# Fitting a nanobody to an importin alpha-like protein

A tryptophan sat in a loop at one end of the site, followed by a glutamine and a pair of glutamates. Beside it, helices offered patches of leucine and valine among polar and charged side chains. This surface belonged to our target, an importin subunit alpha-like protein, or possibly one domain of it, from the olive tribe Oleeae.

Target sequence: MLYLGGRFLVHEGCIKPLCDLLVSPNKVEIIKCCLAGVENILEVGEAEKNQDIAEDVNVFAQMIGDAGGLQKIKNLQTHDDGNILEKAVKMLETYWQEEDDEQQLSTI

The binder was a nanobody of 116 residues, numbered here sequentially along the chain, as is the target.

Starting nanobody: QVQLQESGGGLVQPGGSLRLSCAASGDVLSILAIGWYRQSPGKQRELVATITSRGFTNHVYSVKGRFTISRENAKNAWYLQMNSLKPEDTGVYYCHALGRDSSSSWGQGTQVTVSS

The predicted pose of the binder on its target:
Amino acid sequence: MLYLGGRFLVHEGCIKPLCDLLVSPNKVEIIKCCLAGVENILEVGEAEKNQDIAEDVNVFAQMIGDAGGLQKIKNLQTHDDGNILEKAVKMLETYWQEEDDEQQLSTI
Amino acid sequence: QVQLQESGGGLVQPGGSLRLSCAASGDVLSILAIGWYRQSPGKQRELVATITSRGFTNHVYSVKGRFTISRENAKNAWYLQMNSLKPEDTGVYYCHALGRDSSSSWGQGTQVTVSS
């Protein structure tokens, strides 16, 4: 059941390690695996939102953003592997809202 | 089906600016993301920048700080603002649409030439 697997991964502190591996220099297979793990966590957070546990927010999407995962997924929008690019785009569209204009002017 | 038409290419001196436009027609609600690609003579087509339908953007390192992808909220139009142009930016620039069904649509391309 996705609930138990994804929540266990969060409880064991896997968010930051998974997000840290979402970088273009890593092998495609590693990035795909870590994206799948992050997506499993996101799916649990979405299910909990729909069950009145997390009210109106996906708490795990917020935690992934706080761990730097959102920025790394955004960076994958220009990845050479078309499957990684498409997955990154779909995850952004499903789990996050548009950032405001301040992000486009932030320090790199 | 989505149809894309690029415009705004031309000849410009180094250090100059151009703004490319991509107009979409057809099943525009199916567009998940727009990408700008370029193809320099003798090279493969390369991705330059992307923007999702929710507005998330990214740019490749070689154009970061010089190029900005954007969209016009009230229209089915996307832009690539190109500043501080260099001769190596010369090429044909293509607009690409990624559909929610994983479909791929390309425009015809617009020529950008950066020359003294």
């Amino acid at each position: 059941m996705l609930y138990l697997g994804g929540r266990f991964l969060v409880h064991e502190g896997c968010i930051k390690p998974l997000c840290d591996l979402l970088v273009s220099p890593n092998k495609v297979e590693i990035i795909k695996c870590c994206l799948a793990g992050v997506e499993n966590i996101l799916e649990v957070g979405e299910a909990e939102k729909n069950q009145d546990i997390a009210e109106d927010v996906n708490v795990f999407a917020q935690m992934i953003g706080d761990a730097g995962g959102l920025q790394k997924i955004k960076n994958l929008q220009t990845h050479d592997d078309g499957n990684i690019l498409e997955k990154a785009v779909k995850m952004l569209e499903t789990y996050w809202q548009e950032e405001d204009d301040e992000q486009q002017l932030s320090t790199i | 089906q989505v149809q894309l038409q690029e415009s705004g290419g031309g000849l410009v001196q180094p250090g100059g600016s151009l703004r490319l436009s991509c107009a979409a027609s057809g099943d525009v609600l199916s567009i998940l993301a727009i990408g700008w690609y370029r193809q320099s003579p003798g090279k493969q087509r390369e991705l330059v920048a992307t923007i999702t339908s929710r507005g998330f953007t990214n740019h490749v390192y070689s154009v970061k700080g010089r190029f900005t992808i954007s969209r016009e909220n009230a229209k089915n139009a996307w832009y690539l603002q190109m500043n501080s142009l260099k001769p190596e930016d010369t090429g044909v620039y293509y607009c690409h649409a990624l559909g929610r069904d994983s479909s791929s649509s390309w425009g015809q391309g617009t020529q950008v030439t950066v020359s003294s």

Every structure was computed, and every effect came from a prediction of the interface, with nothing measured. Each design made one swap in the template, meaning the best nanobody up to that point, and was compared with it.

## 1. Leu98Val

We began in the nanobody's CDR3, where Leu98 rested against the target's Glu86, and shortened it to valine. The swap was predicted to weaken binding greatly, and the template stayed. No reliable pose emerged, so we could only suspect that valine, branching close to the backbone, lacked the reach or shape of leucine.

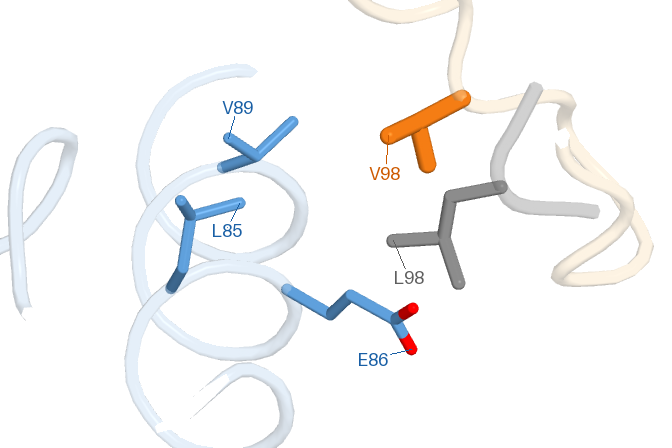
Leu98Val near the target's Leu85, Glu86 and Val89, with the old side chain gray, the new one orange and target residues blue. Each close-up shows one of several predicted models, with close polar atoms joined by dashes; some don't hold up in repeat predictions, and the text doesn't count them.

## 2. Leu98Lys

The same leucine became lysine, offering a positive charge to the target's Glu86. Computed binding went far down, and leucine was kept. Again the complex could not be placed with confidence. A salt bridge had looked possible on paper, but this spot may have needed a compact nonpolar group more than a complementary charge.

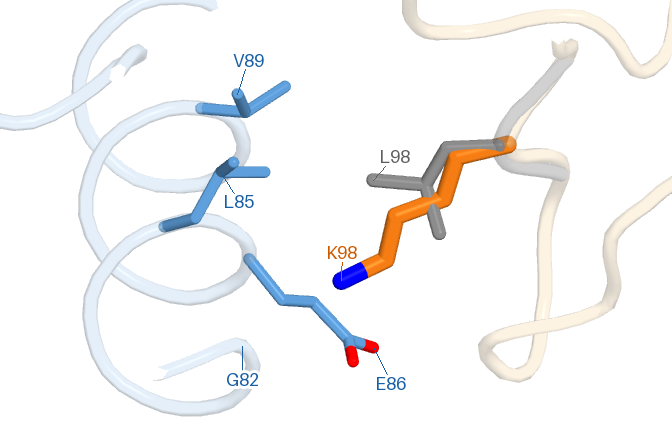
Leu98Lys laid onto the template's pose, near the target's Leu85, Glu86 and Val89.

## 3. Thr50Val

In CDR2, Thr50 lay against the target's Gln77 and hydrogen-bonded to its backbone. Valine kept the shape while exchanging the hydroxyl for a methyl. Predicted affinity was lower, so the swap was dropped. There was no dependable pose to inspect, but so close a substitution pointed to the hydroxyl as the missing piece.

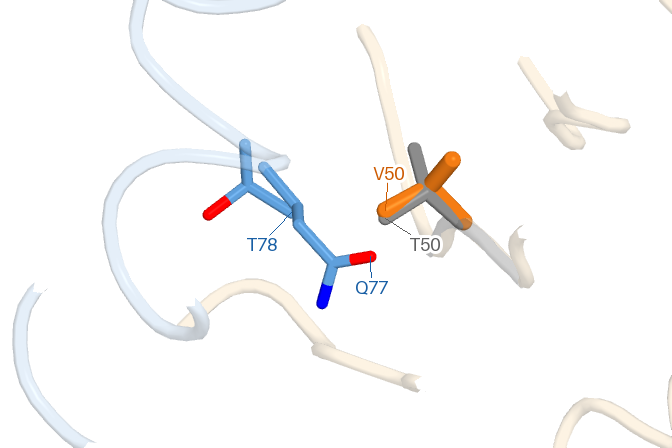
Thr50Val overlaid on the template's pose, with the target's Gln77 and Thr78.

## 4. Thr50Gly

Next, glycine removed the side chain with which Thr50 met the target's Gln77. This design was predicted to bind more weakly, and threonine remained. Its placement was also uncertain. Glycine could supply neither the hydroxyl nor the packing, which plausibly accounted for the loss.

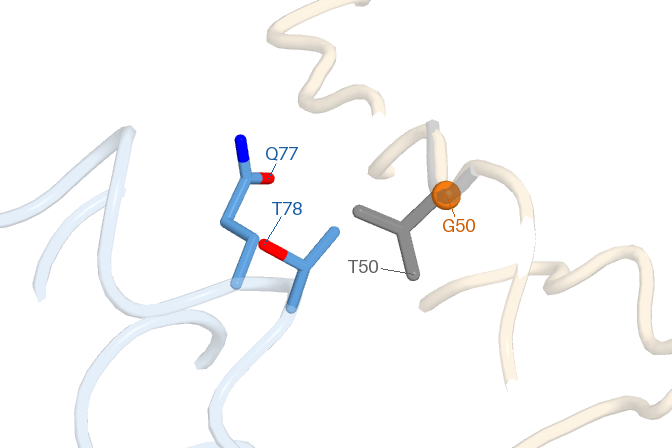
Thr50Gly superimposed on the template's pose, beside the target's Gln77 and Thr78.

## 5. Phe56Tyr

Phe56 of CDR2 nestled among the target's Lys74, Leu92 and the loop from Trp96 to Glu99. Tyrosine added a hydroxyl to the tip of its ring. Computed binding fell sharply, leaving the template unchanged. The prediction settled on no convincing complex. Perhaps the niche fitted phenylalanine too closely to accept an extra polar atom.

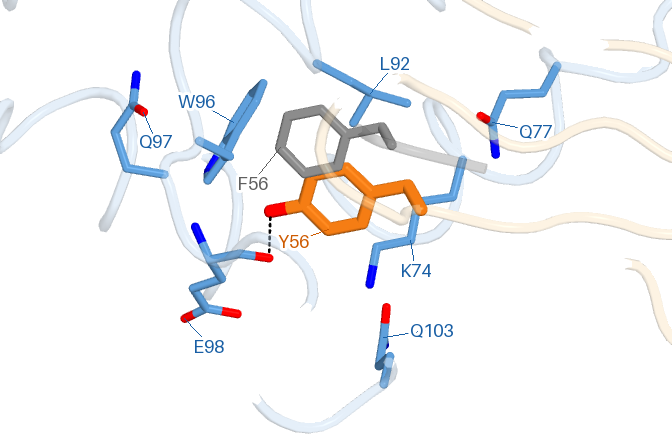
Phe56Tyr among target residues including Lys74, Leu92, Trp96 and Gln97.

## 6. Arg54Lys

Arg54, also in CDR2, packed against the target's Glu93, formed a salt bridge with it, and hydrogen-bonded to its backbone and to Gln97. It became lysine. This swap was predicted to strengthen binding, and it entered the template.

Lys54 kept the packing and the bond to the Glu93 backbone, and its own backbone now bonded to Glu93 as well. The salt bridge and the Gln97 bond were gone. The slimmer side chain may have let the loop settle closer, outweighing those losses.

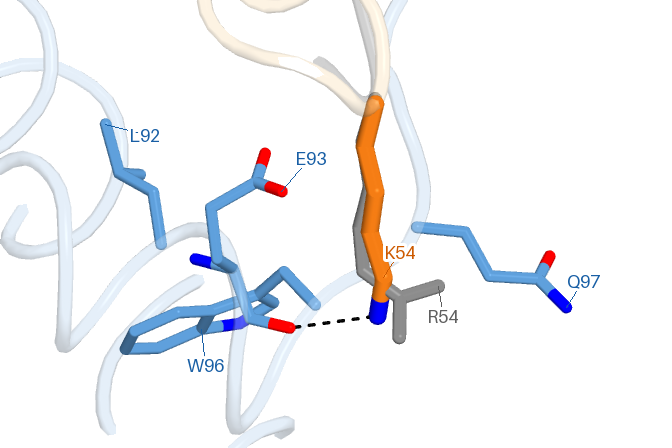
Arg54Lys with the target's Leu92, Glu93, Trp96 and Gln97.

## 7. Ser53Ala

Next door, Ser53 hydrogen-bonded to the target's Glu93, and alanine took away its hydroxyl. Predicted affinity was higher, so Ala53 was carried forward with Lys54. The alanine only grazed Glu93, and the contacts did not explain the gain. A hydrogen bond at a surface competes with water, so this one may have been worth little.

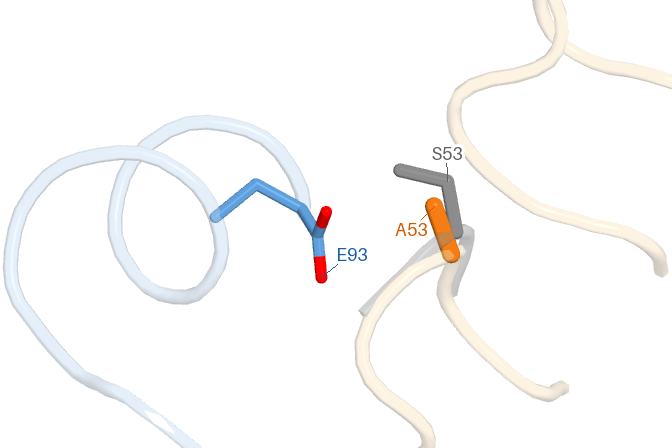
Ser53Ala beside the target's Glu93.

## 8. Ile51Asn

Ile51 in CDR2, which scarcely reached the target's Gln77, became the polar asparagine. The design was predicted to bind much more weakly and was set aside.

Asn51 had no stable contact with the target. The backbone of the nanobody's Thr57 gained a bond to Gln77, but Thr50 lost its bonds to that residue, and Lys54 lost one to the target's Trp96 backbone. Isoleucine had probably supported the loop from within.

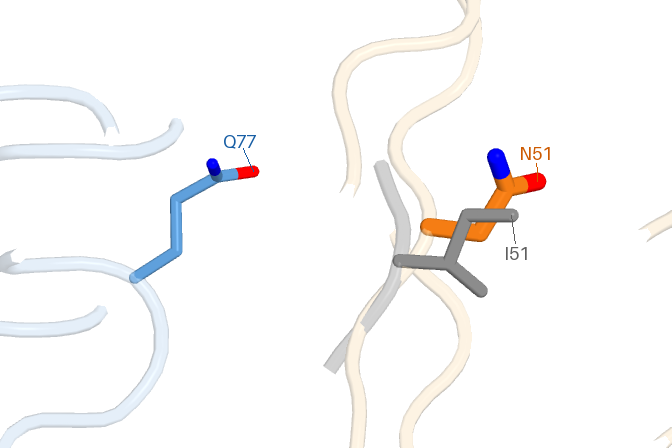
Ile51Asn near the target's Gln77.

## 9. Leu98Phe

Back in CDR3, Leu98 now touched both Glu86 and Val89 of the target, and it was enlarged to phenylalanine. Computed binding went down, and the template kept its leucine. The ring retained both contacts and reached the target's Lys90 too. Taken with valine and lysine, this suggested that leucine's particular shape mattered more than the amount of surface touched.

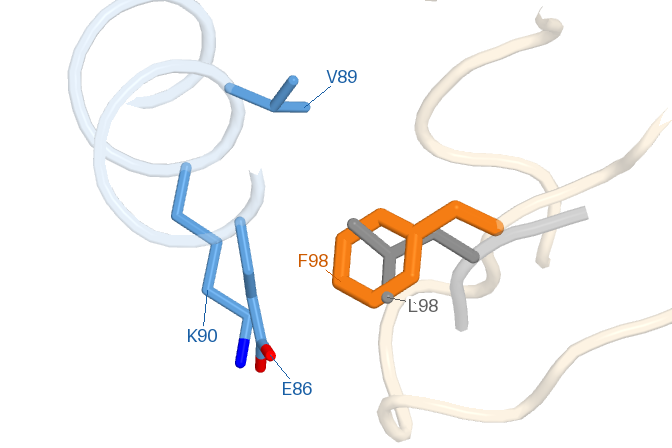
Leu98Phe against the target's Glu86, Val89 and Lys90.

## 10. Thr57Ser

By this stage, Thr57 of CDR2 only brushed the target's Gln77. Serine trimmed off its methyl group. The design was predicted to bind more tightly and became the template. Ser57 was just as peripheral, and the nanobody's Leu98 slipped away from the target's Val89. No new contact explained the gain, though removing the branch may have eased the local backbone.

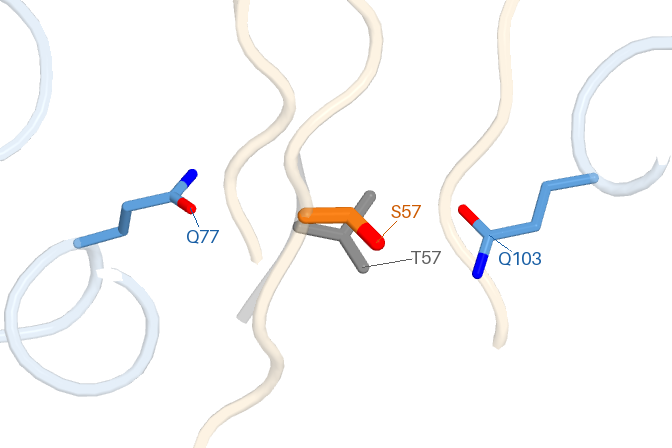
Thr57Ser with the target's Gln77 and Gln103.

## 11. Ala53Arg

Ala53, on the fringe of the target's Glu93, was replaced by a long, positively charged arginine. Predicted affinity was about the same, and alanine stayed. Arg53 hardly met Glu93 and formed no salt bridge, while the nanobody's Leu98 regained the target's Val89. Position 53 seemed to have room for a large side chain but little use for it.

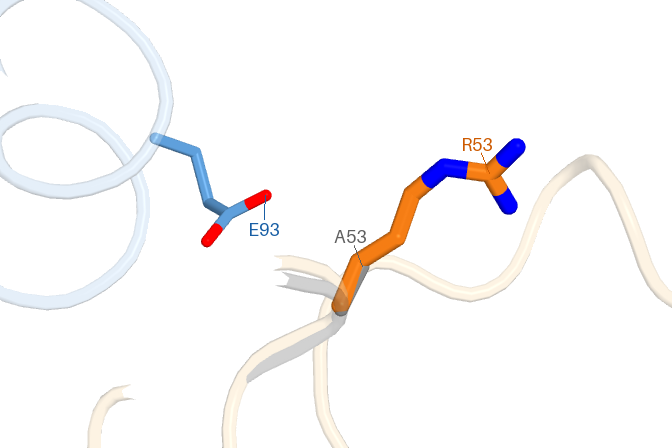
Ala53Arg next to the target's Glu93.

## 12. Ser57Gly

Ser57, in glancing contact with the target's Gln77, was cut back to glycine. The swap was predicted to weaken binding, so serine was retained. Gly57 still skimmed Gln77, but the neighbouring Asn58 lost its packing against the target's Lys74. Serine may have struck a balance, less crowded than threonine and less flexible than glycine.

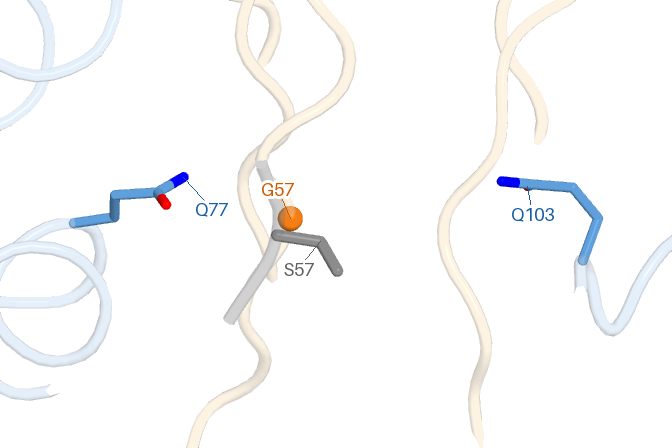
Ser57Gly near the target's Gln77 and Gln103.

## 13. Leu32Ser

In CDR1, Leu32 lay across the target's Val89, Lys90 and Glu93. It became a small, polar serine. Computed binding was essentially unchanged, and the template stood.

Ser32 made only faint contact with Val89 and Glu93. In CDR3, Ser102 lost its hydrogen bond to the target's Lys90, while Leu98 picked up Val89. Either that compensated, or the lost contacts had contributed little.

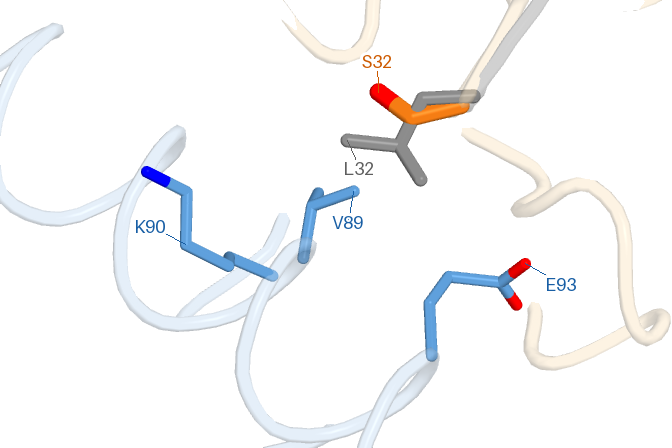
Leu32Ser facing the target's Val89, Lys90 and Glu93.

## 14. Asn58Val

Asn58 of CDR2 packed against the target's Lys74, Asn75 and Thr78, with hydrogen bonds to Thr78 and the Asn75 backbone. Valine put a nonpolar branch in its place. Predicted affinity was far lower, and the swap was discarded.

Val58 touched Gln77 and Thr78 but made neither bond, and the nanobody's Thr50 lost its hold on Gln77. The amide had apparently secured this whole polar stretch.

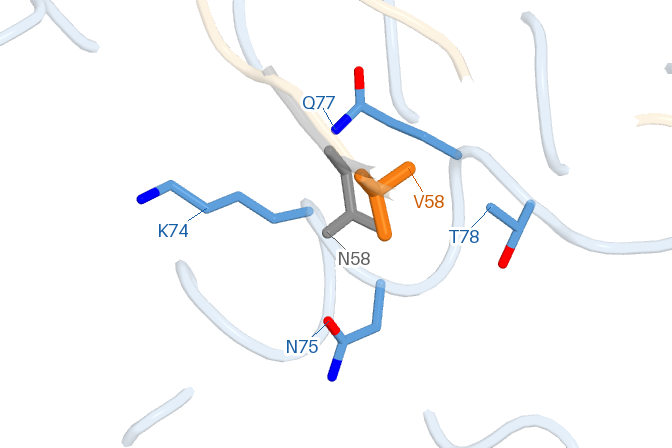
Asn58Val along the target's Lys74, Asn75, Gln77 and Thr78.

## 15. Phe56Val

We returned to Phe56, whose ring now met the target's Lys74, Leu92, Trp96, Gln97 and Glu99 while its backbone bonded to Gln77. Valine was also hydrophobic, but smaller. Computed binding went down steeply, and the ring stayed.

Val56 kept the backbone bond but packed only against Lys74 and Glu98. The nanobody's Lys54 also lost its bond to the Trp96 backbone. Valine was probably too short to fill the niche.

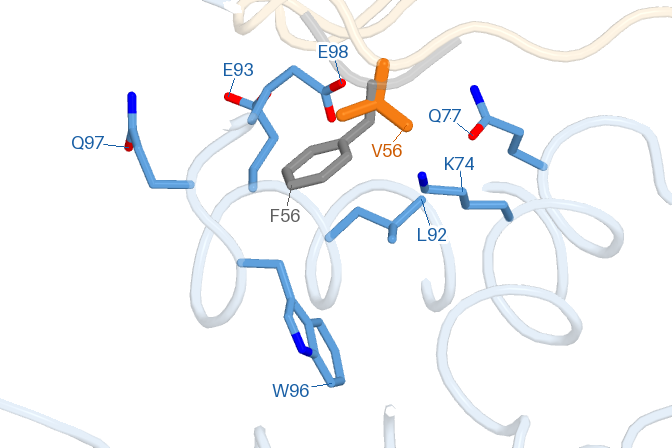
Phe56Val with target residues including Lys74, Leu92, Trp96 and Glu98.

## 16. His59Pro

His59 in CDR2, which had only a passing contact with the target's Thr78, became proline. This was predicted to weaken binding severely, and it was not adopted.

Pro59 remained marginal, but its neighbours shifted. Thr50 traded its packing on the target's Gln77 for Thr78, and Asn58 traded Lys74 and Asn75 for Gln77. Proline restricts the backbone and lacks an amide hydrogen, so it likely distorted the strand carrying Asn58.

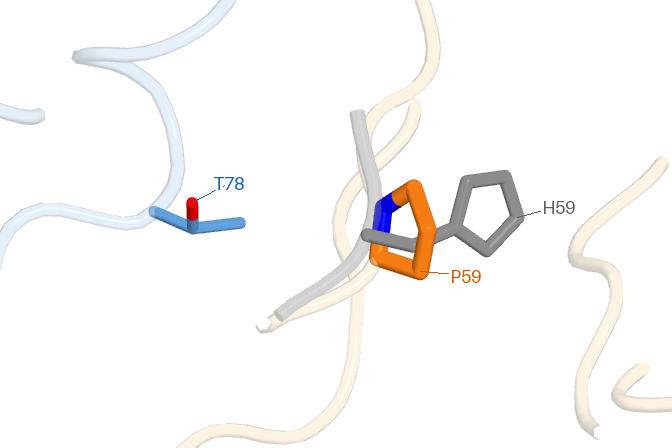
His59Pro beside the target's Thr78.

## 17. Gly55Glu

Gly55 of CDR2 sat at the edge of the target's Glu99, and glutamate brought a negative charge toward that acidic loop. Predicted affinity held roughly level, and glycine was kept. Glu55 merely brushed the target's Glu98, and the nanobody's Asn58 lost its packing on Asn75. The new charge may have been exposed enough to escape much repulsion.

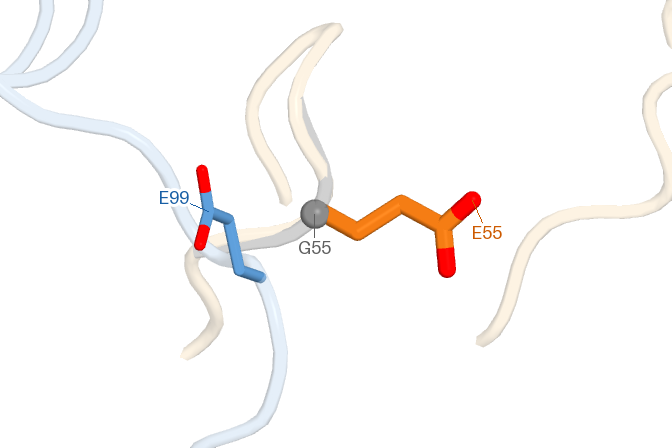
Gly55Glu near the target's Glu99.

## 18. Phe56Arg

Phe56, seated among the target's Lys74, Leu92 and the Trp96 loop, was now exchanged for arginine. The design was predicted to bind far more weakly, and the template was unaltered.

Arg56 retained Leu92 and the backbone bond to Gln77, but gave up the packing on the loop and brought its positive charge close to Lys74. The nanobody's Asn58 shifted as well. Repulsion probably added to the cost of losing a well-fitted ring.

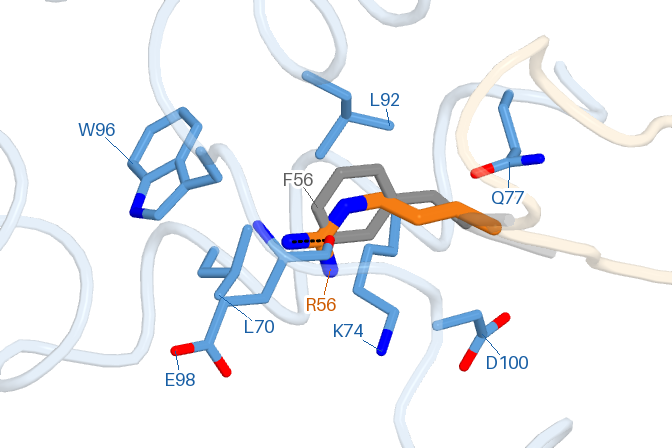
Phe56Arg among target residues including Lys74, Gln77, Leu92 and Trp96.

## 19. Thr50Asp

Thr50, packed on the target's Gln77 and now bonded to both its side chain and its backbone, became aspartate. Computed binding dropped a long way, and threonine stayed. No trustworthy pose was found. Like valine and glycine, aspartate lacked a hydroxyl to donate a hydrogen bond, and it may also have forced a charge into a sheltered spot.

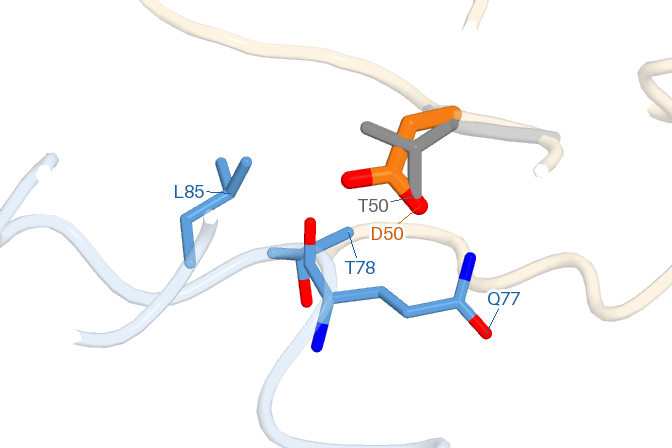
Thr50Asp placed on the template's pose, with the target's Gln77, Thr78 and Leu85.

## What this target wanted

The best design carried Ser53Ala, Arg54Lys and Thr57Ser, all in CDR2. It was predicted to bind much more tightly than the starting nanobody, with a confidently modelled interface.

Final nanobody: QVQLQESGGGLVQPGGSLRLSCAASGDVLSILAIGWYRQSPGKQRELVATITAKGFSNHVYSVKGRFTISRENAKNAWYLQMNSLKPEDTGVYYCHALGRDSSSSWGQGTQVTVSS

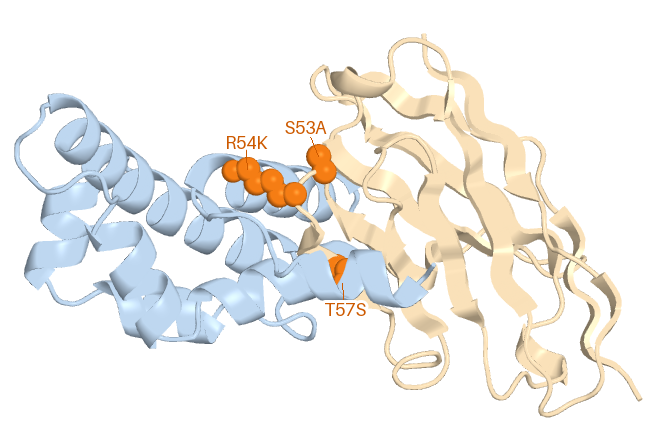
The whole final complex, with the target pale blue, the nanobody pale orange and the side chains that differ from the start as orange spheres.

CDR2 carried most of the interface. The predictions favored an unmodified phenyl ring at nanobody position 56, between the target's Lys74, Leu92 and Trp96 loop. They favored small, neutral hydrogen-bonding side chains along the target's Asn75 to Thr78, namely Thr50 and Asn58. At position 54 they preferred lysine, which in the final model bonded to the backbone of the target's Glu93 and Trp96. In CDR3, leucine suited position 98, against the target's Glu86, better than any replacement tried.

Around these anchors, the predictions favored serine at 57, and alanine or arginine over serine at 53. Positions 32 and 55 tolerated the swaps tried there. They argued against a polar residue in place of Ile51 and a proline at 59, although neither position had much contact with the target. They also argued against giving up an anchor for a charge, since even on this glutamate-rich surface, shape and well-placed hydrogen bonds appeared to count for more.